Fitting a nanobody to an HTH crp-type domain

How can a nanobody hold a surface where hydrophobic patches lie among charges of both signs? Covering hydrophobic groups generally helps, but every polar group buried along with them needs a partner to replace the water it loses. Such a site, made of helices and neighboring strands, is found on this target, an HTH crp-type domain-containing protein from a Bacteroidota bacterium.

Target sequence: MFGFNIIKRYCDQNTDLLGTLHTILYNQINGRMATTLLYIDSFKQDYPEIFQLLSRKDIANFAGTSTESAVKLLKTVEKDGLIQLIEKNISIINYEALTEISKRG

Starting nanobody: EVQLVESGGGLVQPGGSLRLSCTASGMISNIQSMGWYRQAPGNQRELAATINYEGHTYYADSVKGRFTISRDKNTVYLQMNSLKPEDTAVYYCHLTLRIGGYDNGHYWGQGTQVTVSS

Predicted structure:
Amino acid sequence: MFGFNIIKRYCDQNTDLLGTLHTILYNQINGRMATTLLYIDSFKQDYPEIFQLLSRKDIANFAGTSTESAVKLLKTVEKDGLIQLIEKNISIINYEALTEISKRG
Amino acid sequence: EVQLVESGGGLVQPGGSLRLSCTASGMISNIQSMGWYRQAPGNQRELAATINYEGHTYYADSVKGRFTISRDKNTVYLQMNSLKPEDTAVYYCHLTLRIGGYDNGHYWGQGTQVTVSS
Repeated sequence: MFGFNIIKRYCDQNTDLLGTLHTILYNQINGRMATTLLYIDSFKQDYPEIFQLLSRKDIANFAGTSTESAVKLLKTVEKDGLIQLIEKNISIINYEALTEISKRG
Repeated sequence: EVQLVESGGGLVQPGGSLRLSCTASGMISNIQSMGWYRQAPGNQRELAATINYEGHTYYADSVKGRFTISRDKNTVYLQMNSLKPEDTAVYYCHLTLRIGGYDNGHYWGQGTQVTVSS
């Protein structure tokens, strides 16, 4: 975000560049989170309560981000309908979208 | 190879009902989710309803309370009640399989037309 003020001023004159840069930065973080969620979800068939055993800090460490960023990203992904946060469980709702995000980085 | 066979679309009057079904066949194992997307002309494809392997269901706000998704093994159903003209769209069956480790395979049906018109 700290380089965005200069890039934003330039991109206000060229909205395509700003939109592209914002998408790249956002998708990198969401891509790591999406990969992490899909990875942990793959253990649920053998360990149904695995998300209940992992703190938000653990999930953040897997995704390579801060706990604060992980919590914000999880809420954003839930708001977009990709997951449901059910007590301590995380249920994946839209596998297609989450997988697409994970592959775009 | 995986095949999705959809049925149940058609023309119906407002307030009517339709039941869509979609059967997955071929090398089917480890179904992560099945669901229905829809696309009206000029719009982007949107998720209408899905059910995952945990039995959790999701409905878009526009269909909640009118649509019911259910699954029996490799077949997913969408019961659509109280249909409105705005439900007119091509409905696509979607299947997610876990194909290895945490990799998922995603499969789409050909789509079935639902038209709600007085």

All structures and outcomes here are computed predictions, and none has been measured. Numbering runs sequentially along each chain and follows no antibody scheme.

At the start, the binder's CDR2 lies against target K44 and the strand residues S91 to I93. CDR1 meets target Y95, and CDR3 reaches from target Y39 and S42 across to Y95, E96 and T99. Every mutation is in the binder, and each variant is made from and compared with the current lead, initially this starting design.

What does H106Y do in CDR3?

Result: It is predicted to stabilize the complex and becomes the current lead. The histidine rests against target Y95, E96 and T99 and hydrogen-bonds to T99. Tyrosine keeps that bond, stays against Y95 and E96, and adds a bond to the Y95 backbone, perhaps through its longer reach. Elsewhere, binder N30 and H94 gain hydrogen bonds to target Q45 and E96, while the framework lets go of target N94, so the benefit may not be purely local.

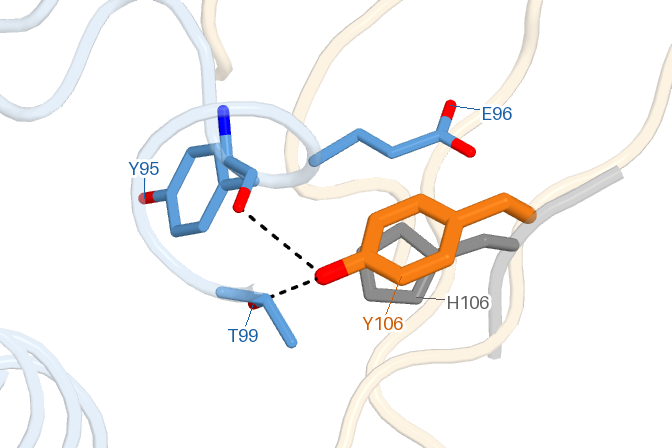
H106Y beside target Y95, E96 and T99, with the old side chain gray, the new one orange and the target's residues blue. Only one of the repeated predictions is pictured each time, with dashes for its possible hydrogen bonds; the text follows the consensus of the predictions, so the two can differ.

How does the pair Y58W in CDR2 and Y102D in CDR3 compare?

Result: The variant ranks worse and is dropped. Tryptophan covers target G81 and I93 just as tyrosine does. At 102, however, a ring lying on target T35, L38 and Y39 gives way to a short carboxylate that only grazes Y39 and S42. Uncovering that largely hydrophobic patch is the likelier cause, though neither mutation is tested alone.

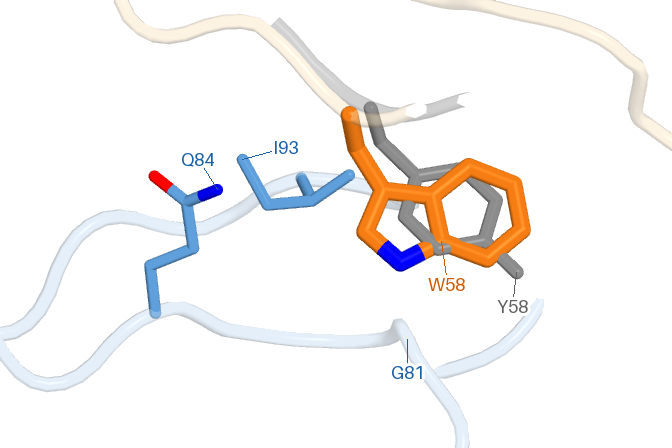
Y58W with target G81, Q84 and I93.

What happens when Y53E puts an acid in CDR2 beside target K44?

Result: The calculation strongly disfavors it, and the current lead stays. The tyrosine ring leans on the lysine, whereas glutamate hardly reaches it and forms no salt bridge. Binder N52 also loses its hydrogen bond to the target I92 backbone, and binder E54 its bonds to target N89 and S91. The ring probably braces the loop, and a second acid next to E54 may unsettle it further.

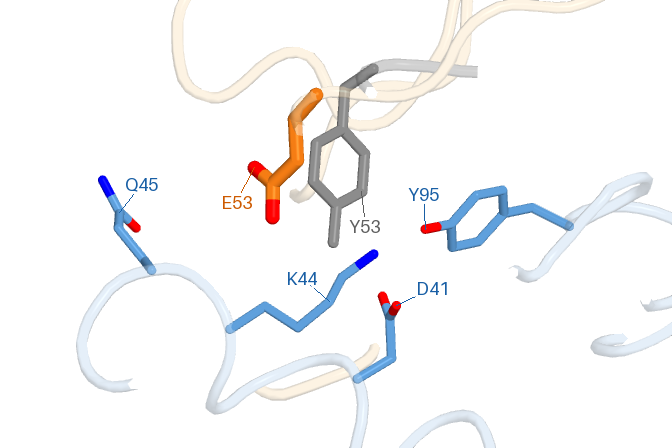
Y53E among target D41, K44, Q45 and Y95.

What is the combined effect of N30L, T50I, Y58L and Y106D, spread over all three CDRs?

Result: Together they are predicted to destabilize the complex greatly, and none is kept. In CDR1, L30 touches target Q45 but cannot hydrogen-bond to it as asparagine does. In CDR2, I50 and L58 preserve the contacts with target I93. D106 gives up the tyrosine's hydrogen bonds and sets a negative charge near target E96, while binder S33 leaves target Y95. Repulsion is a plausible contributor, but the four effects cannot be separated.

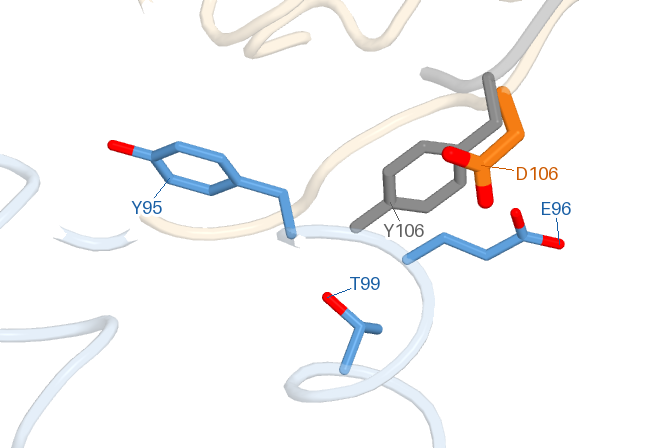
Y106D next to target Y95, E96 and T99.

How does a positive charge in CDR1, Q32K, fare?

Result: The ranking is essentially unchanged, so Q32 stays. Lysine retains the glutamine's contact with target Y95 and adds a salt bridge to target D41. The new pairing may only just repay the cost of pulling charges out of water and fixing a flexible side chain.

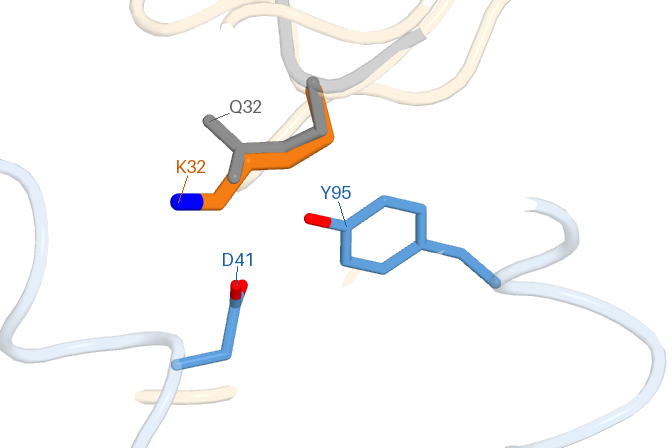
Q32K with target D41 and Y95.

What follows from Y53F and H56N together in CDR2?

Result: This variant ranks better and takes over as the current lead. Phenylalanine lies against target K44 as tyrosine does, suggesting that the ring matters here and the hydroxyl is dispensable. Asparagine keeps the histidine's hydrogen bond to target S91 with less bulk against I86 and S91, and binder Y106 settles closer to target T99. These small changes do not clearly explain the gain or assign it to either mutation.

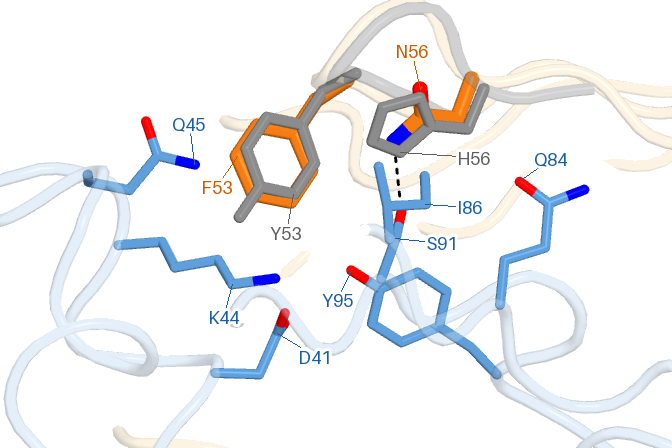
H56N and Y53F with target D41, K44, Q45, Q84, I86, S91 and Y95.

How does the complex respond to Y58S in CDR2 with T96P in CDR3?

Result: The pair ranks far worse and is discarded. In the current lead, Y58 covers target I93 and T96 touches target Y95. The variant cannot be placed reliably on the target, so its contacts are unknown. Serine may be too small to cover I93, and proline, which lacks a backbone NH, may distort the base of CDR3.

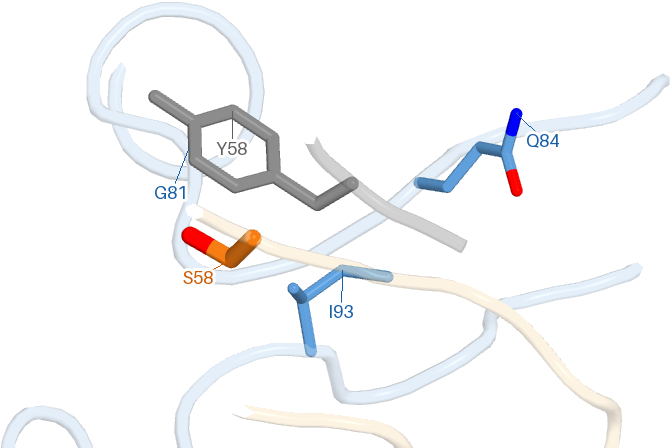
Y58S near target G81, Q84 and I93.

What does Y106I, a branched aliphatic side chain in CDR3, do?

Result: It is disfavored by the calculation, and tyrosine remains. Isoleucine touches only target E96, losing the contacts and hydrogen bonds with Y95 and T99. The binder framework picks up contacts to E96 through Y37 and W108, but binder Y102 slips off target L38. A side chain with no polar group seems a poor match for this partly polar spot.

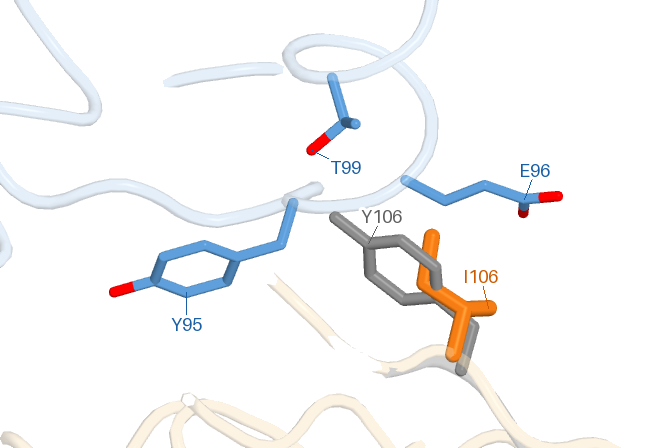
Y106I beside target Y95, E96 and T99.

What comes of G101P within the CDR3 loop?

Result: The predicted destabilization is large, and the mutation is not adopted. Glycine and proline alike only brush target S42. The visible difference is next door, where binder Y102 loses target T35 and L38. In this sequence context, proline's restricted backbone probably steers the neighboring ring away from its patch.

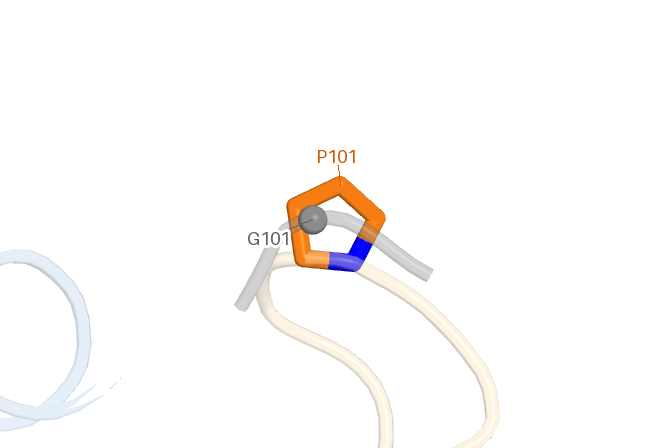
G101P, with no target residue close enough to be drawn.

What if G101P comes with S33T in CDR1 and with N104F and Y106Q in CDR3?

Result: The calculation favors this combination, and all four mutations enter the current lead. N104 only skims target L38, Y95 and T99, whereas F104 lies firmly against L38 and Y95. T33 keeps the serine's contact with target Y95, and P101 remains peripheral. Q106 touches only target E96, giving up the tyrosine's hydrogen bonds, and binder H94 and T96 lose their links to target E96 and Y95.

The new hydrophobic contact at 104 may outweigh these losses, although no variant isolates it. Binder Y102 also sits on target T35, L38 and Y39 despite the proline, so the effect of P101 evidently depends on the surrounding sequence.

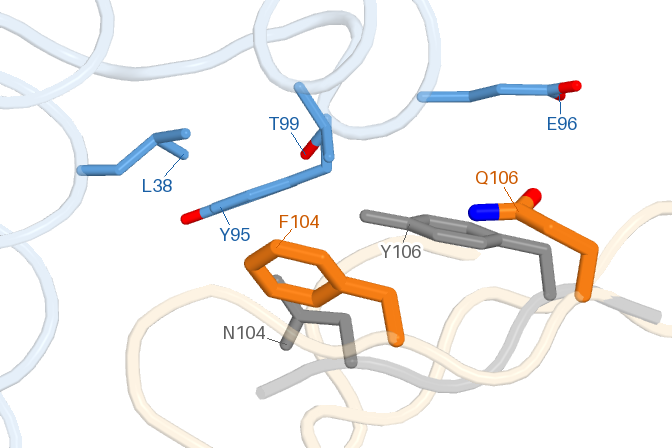
Y106Q and N104F with target L38, Y95, E96 and T99.

How do E54M and Y58F, both less polar, affect CDR2?

Result: They are predicted to destabilize the complex and are set aside. E54, although near the like charge of target D41, forms a salt bridge with target K44 and hydrogen-bonds to N89 and S91. Methionine does none of this and touches target P48 instead. Binder N52 and N56 lose their hydrogen bonds to the target strand too. F58 still covers target I93, trading G81 for Q84, so the broken polar network is the more likely cause.

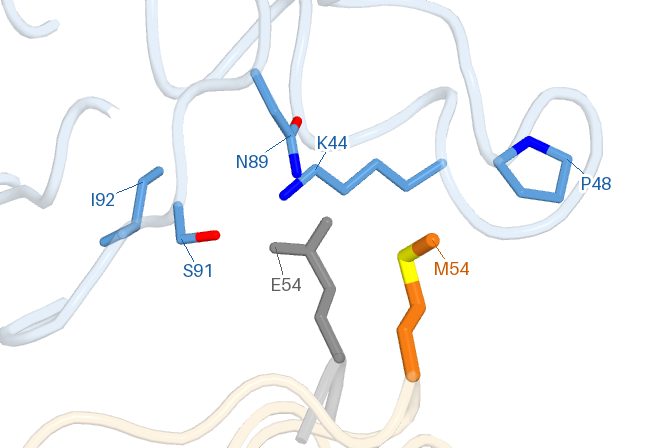
E54M among target K44, P48, N89, S91 and I92.

What does Y102R change at the tip of CDR3?

Result: The calculation is about neutral, and Y102 is retained. Arginine keeps the contacts with target T35 and L38 but loses Y39. Its long hydrocarbon stem can presumably stand in for much of the ring, which the short aspartate tried earlier does not do.

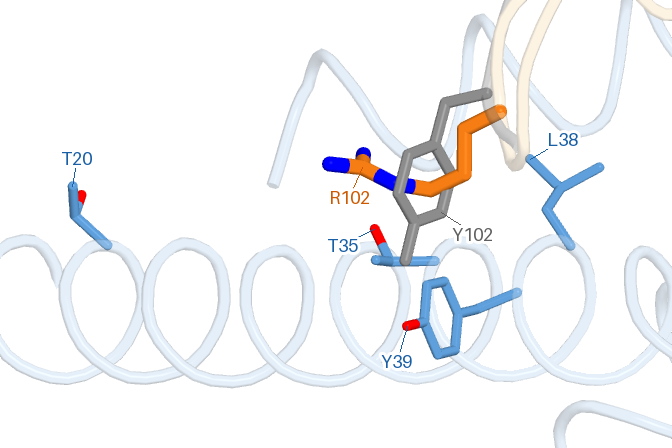
Y102R with target T20, T35, L38 and Y39.

Where do T33M, E54T, R98H and P101L, taken together, leave the design?

Result: It ranks far worse, and the current lead stands. No dependable binding mode emerges. In the current lead, T33 touches target Y95, P101 sits at the margin, and E54 and R98 form salt bridges with target K44 and D41. Threonine and histidine are shorter and mostly uncharged, so both bridges are probably lost, but the other two mutations may contribute.

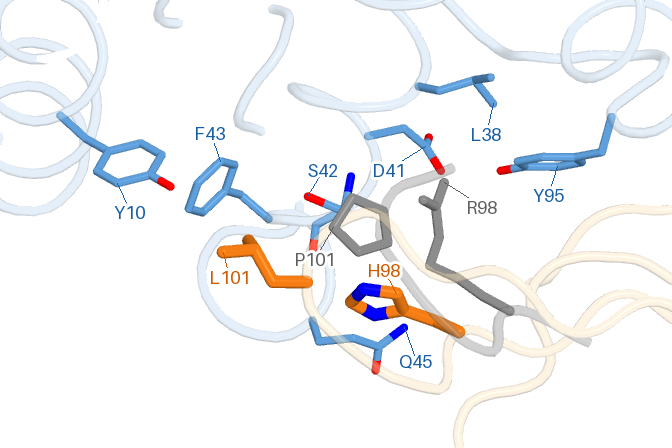
R98H and P101L with target Y10, L38, D41, S42, F43, Q45 and Y95.

What about E54P in CDR2 paired with R98K in CDR3?

Result: This pair is heavily disfavored and goes no further. Again the model finds no trustworthy placement. Proline cannot reproduce the glutamate's bonds to target K44, N89 and S91, and it may bend the loop. Lysine keeps the positive charge that faces target D41 but lacks arginine's broad, flat head, and its own effect remains unknown.

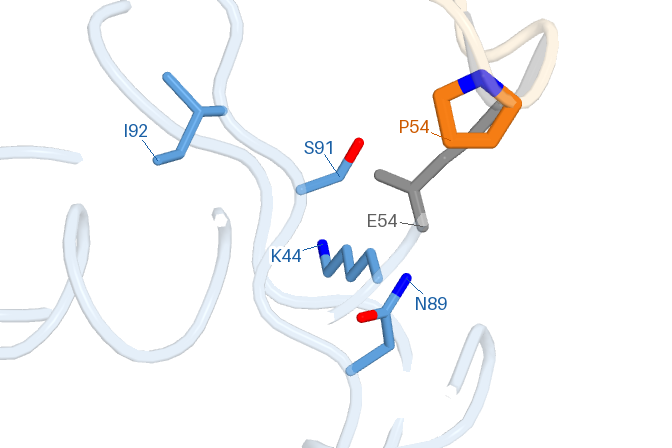
E54P with target K44, N89, S91 and I92, the variant laid onto the earlier design's pose.

What does R98S do on its own in CDR3?

Result: It is predicted to destabilize the complex sharply, so arginine stays. R98 bridges to target D41 and lies along S42, while serine offers only a hydrogen bond to the S42 backbone. The binder shifts, gaining CDR1 contacts with target Q45 but losing hydrogen bonds from its Q32 to target Y95 and from its N52 to the target I92 backbone. The arginine therefore appears to help set the orientation of the whole nanobody.

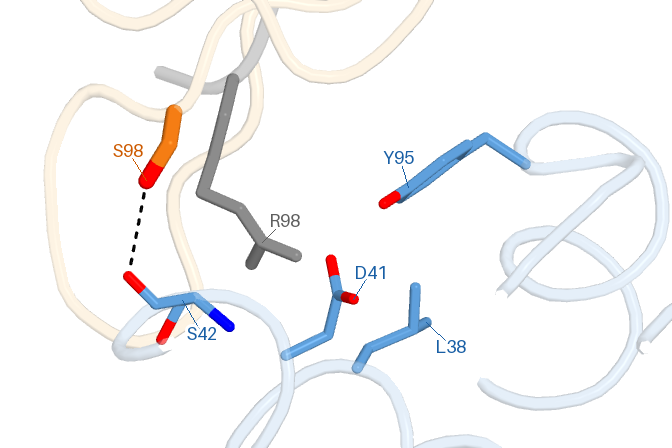
R98S beside target L38, D41, S42 and Y95.

How does the set N30L, T50D, Y58T and P101L compare?

Result: It ranks far worse and is rejected, with a placement too uncertain to read contacts from. Leucine cannot make the hydrogen bond from N30 to target Q45. T50D puts a charge near hydrophobic target I93, which T50 only grazes, and Y58T removes the ring covering target G81 and I93. P101L alters the loop near target L38 and S42. Any of these could contribute.

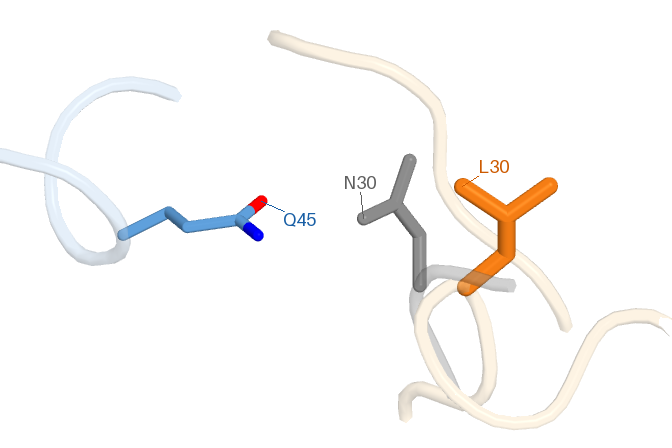
N30L near target Q45, the variant laid onto the earlier design's pose.

The best design overall carries S33T, Y53F, H56N, G101P, N104F and H106Q relative to the start. It ranks far better than the starting nanobody, and its interface is predicted with confidence.

Final nanobody: EVQLVESGGGLVQPGGSLRLSCTASGMISNIQTMGWYRQAPGNQRELAATINFEGNTYYADSVKGRFTISRDKNTVYLQMNSLKPEDTAVYYCHLTLRIGPYDFGQYWGQGTQVTVSS

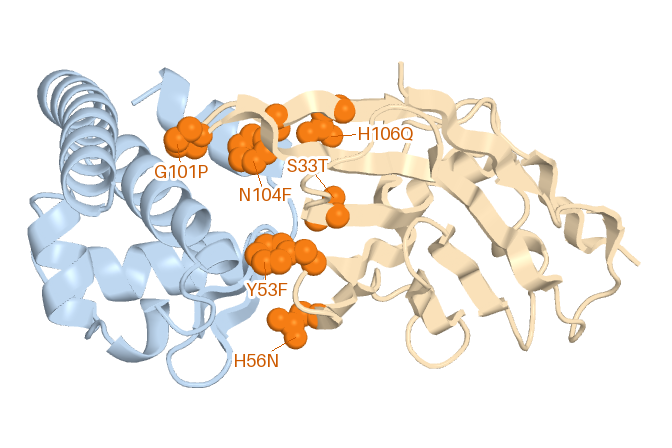
The whole final complex, with the target pale blue, the binder pale orange and the side chains that differ from the start as orange spheres.

For this target, the predictions favor a polar network flanked by large side chains covering hydrophobic surface. The network uses arginine at binder 98 against target D41 and glutamate at 54 against target K44, N89 and S91, supported by asparagines at 52 and 56 along the strand. In CDR1, N30 and Q32 hydrogen-bond to target Q45 and Y95. Binder 53 suits an aromatic ring against target K44, and 58 a ring over target I93. Tyrosine or arginine at 102 covers target T35 and L38, and phenylalanine at 104 covers target L38 and Y95, though its benefit is seen only in combination. At 106, tyrosine is favored over histidine and isoleucine, and glutamine serves alongside the other mutations that accompany it.

The calculations argue against an acid at 53 and a small residue at 98. Less directly, from combined mutations, they caution against acids at 102 or 106, small residues at 58 and removal of the glutamate at 54. Proline at 101 is favored only in a combination that leaves Y102 on its patch, and an extra salt bridge from 32 brings no predicted gain.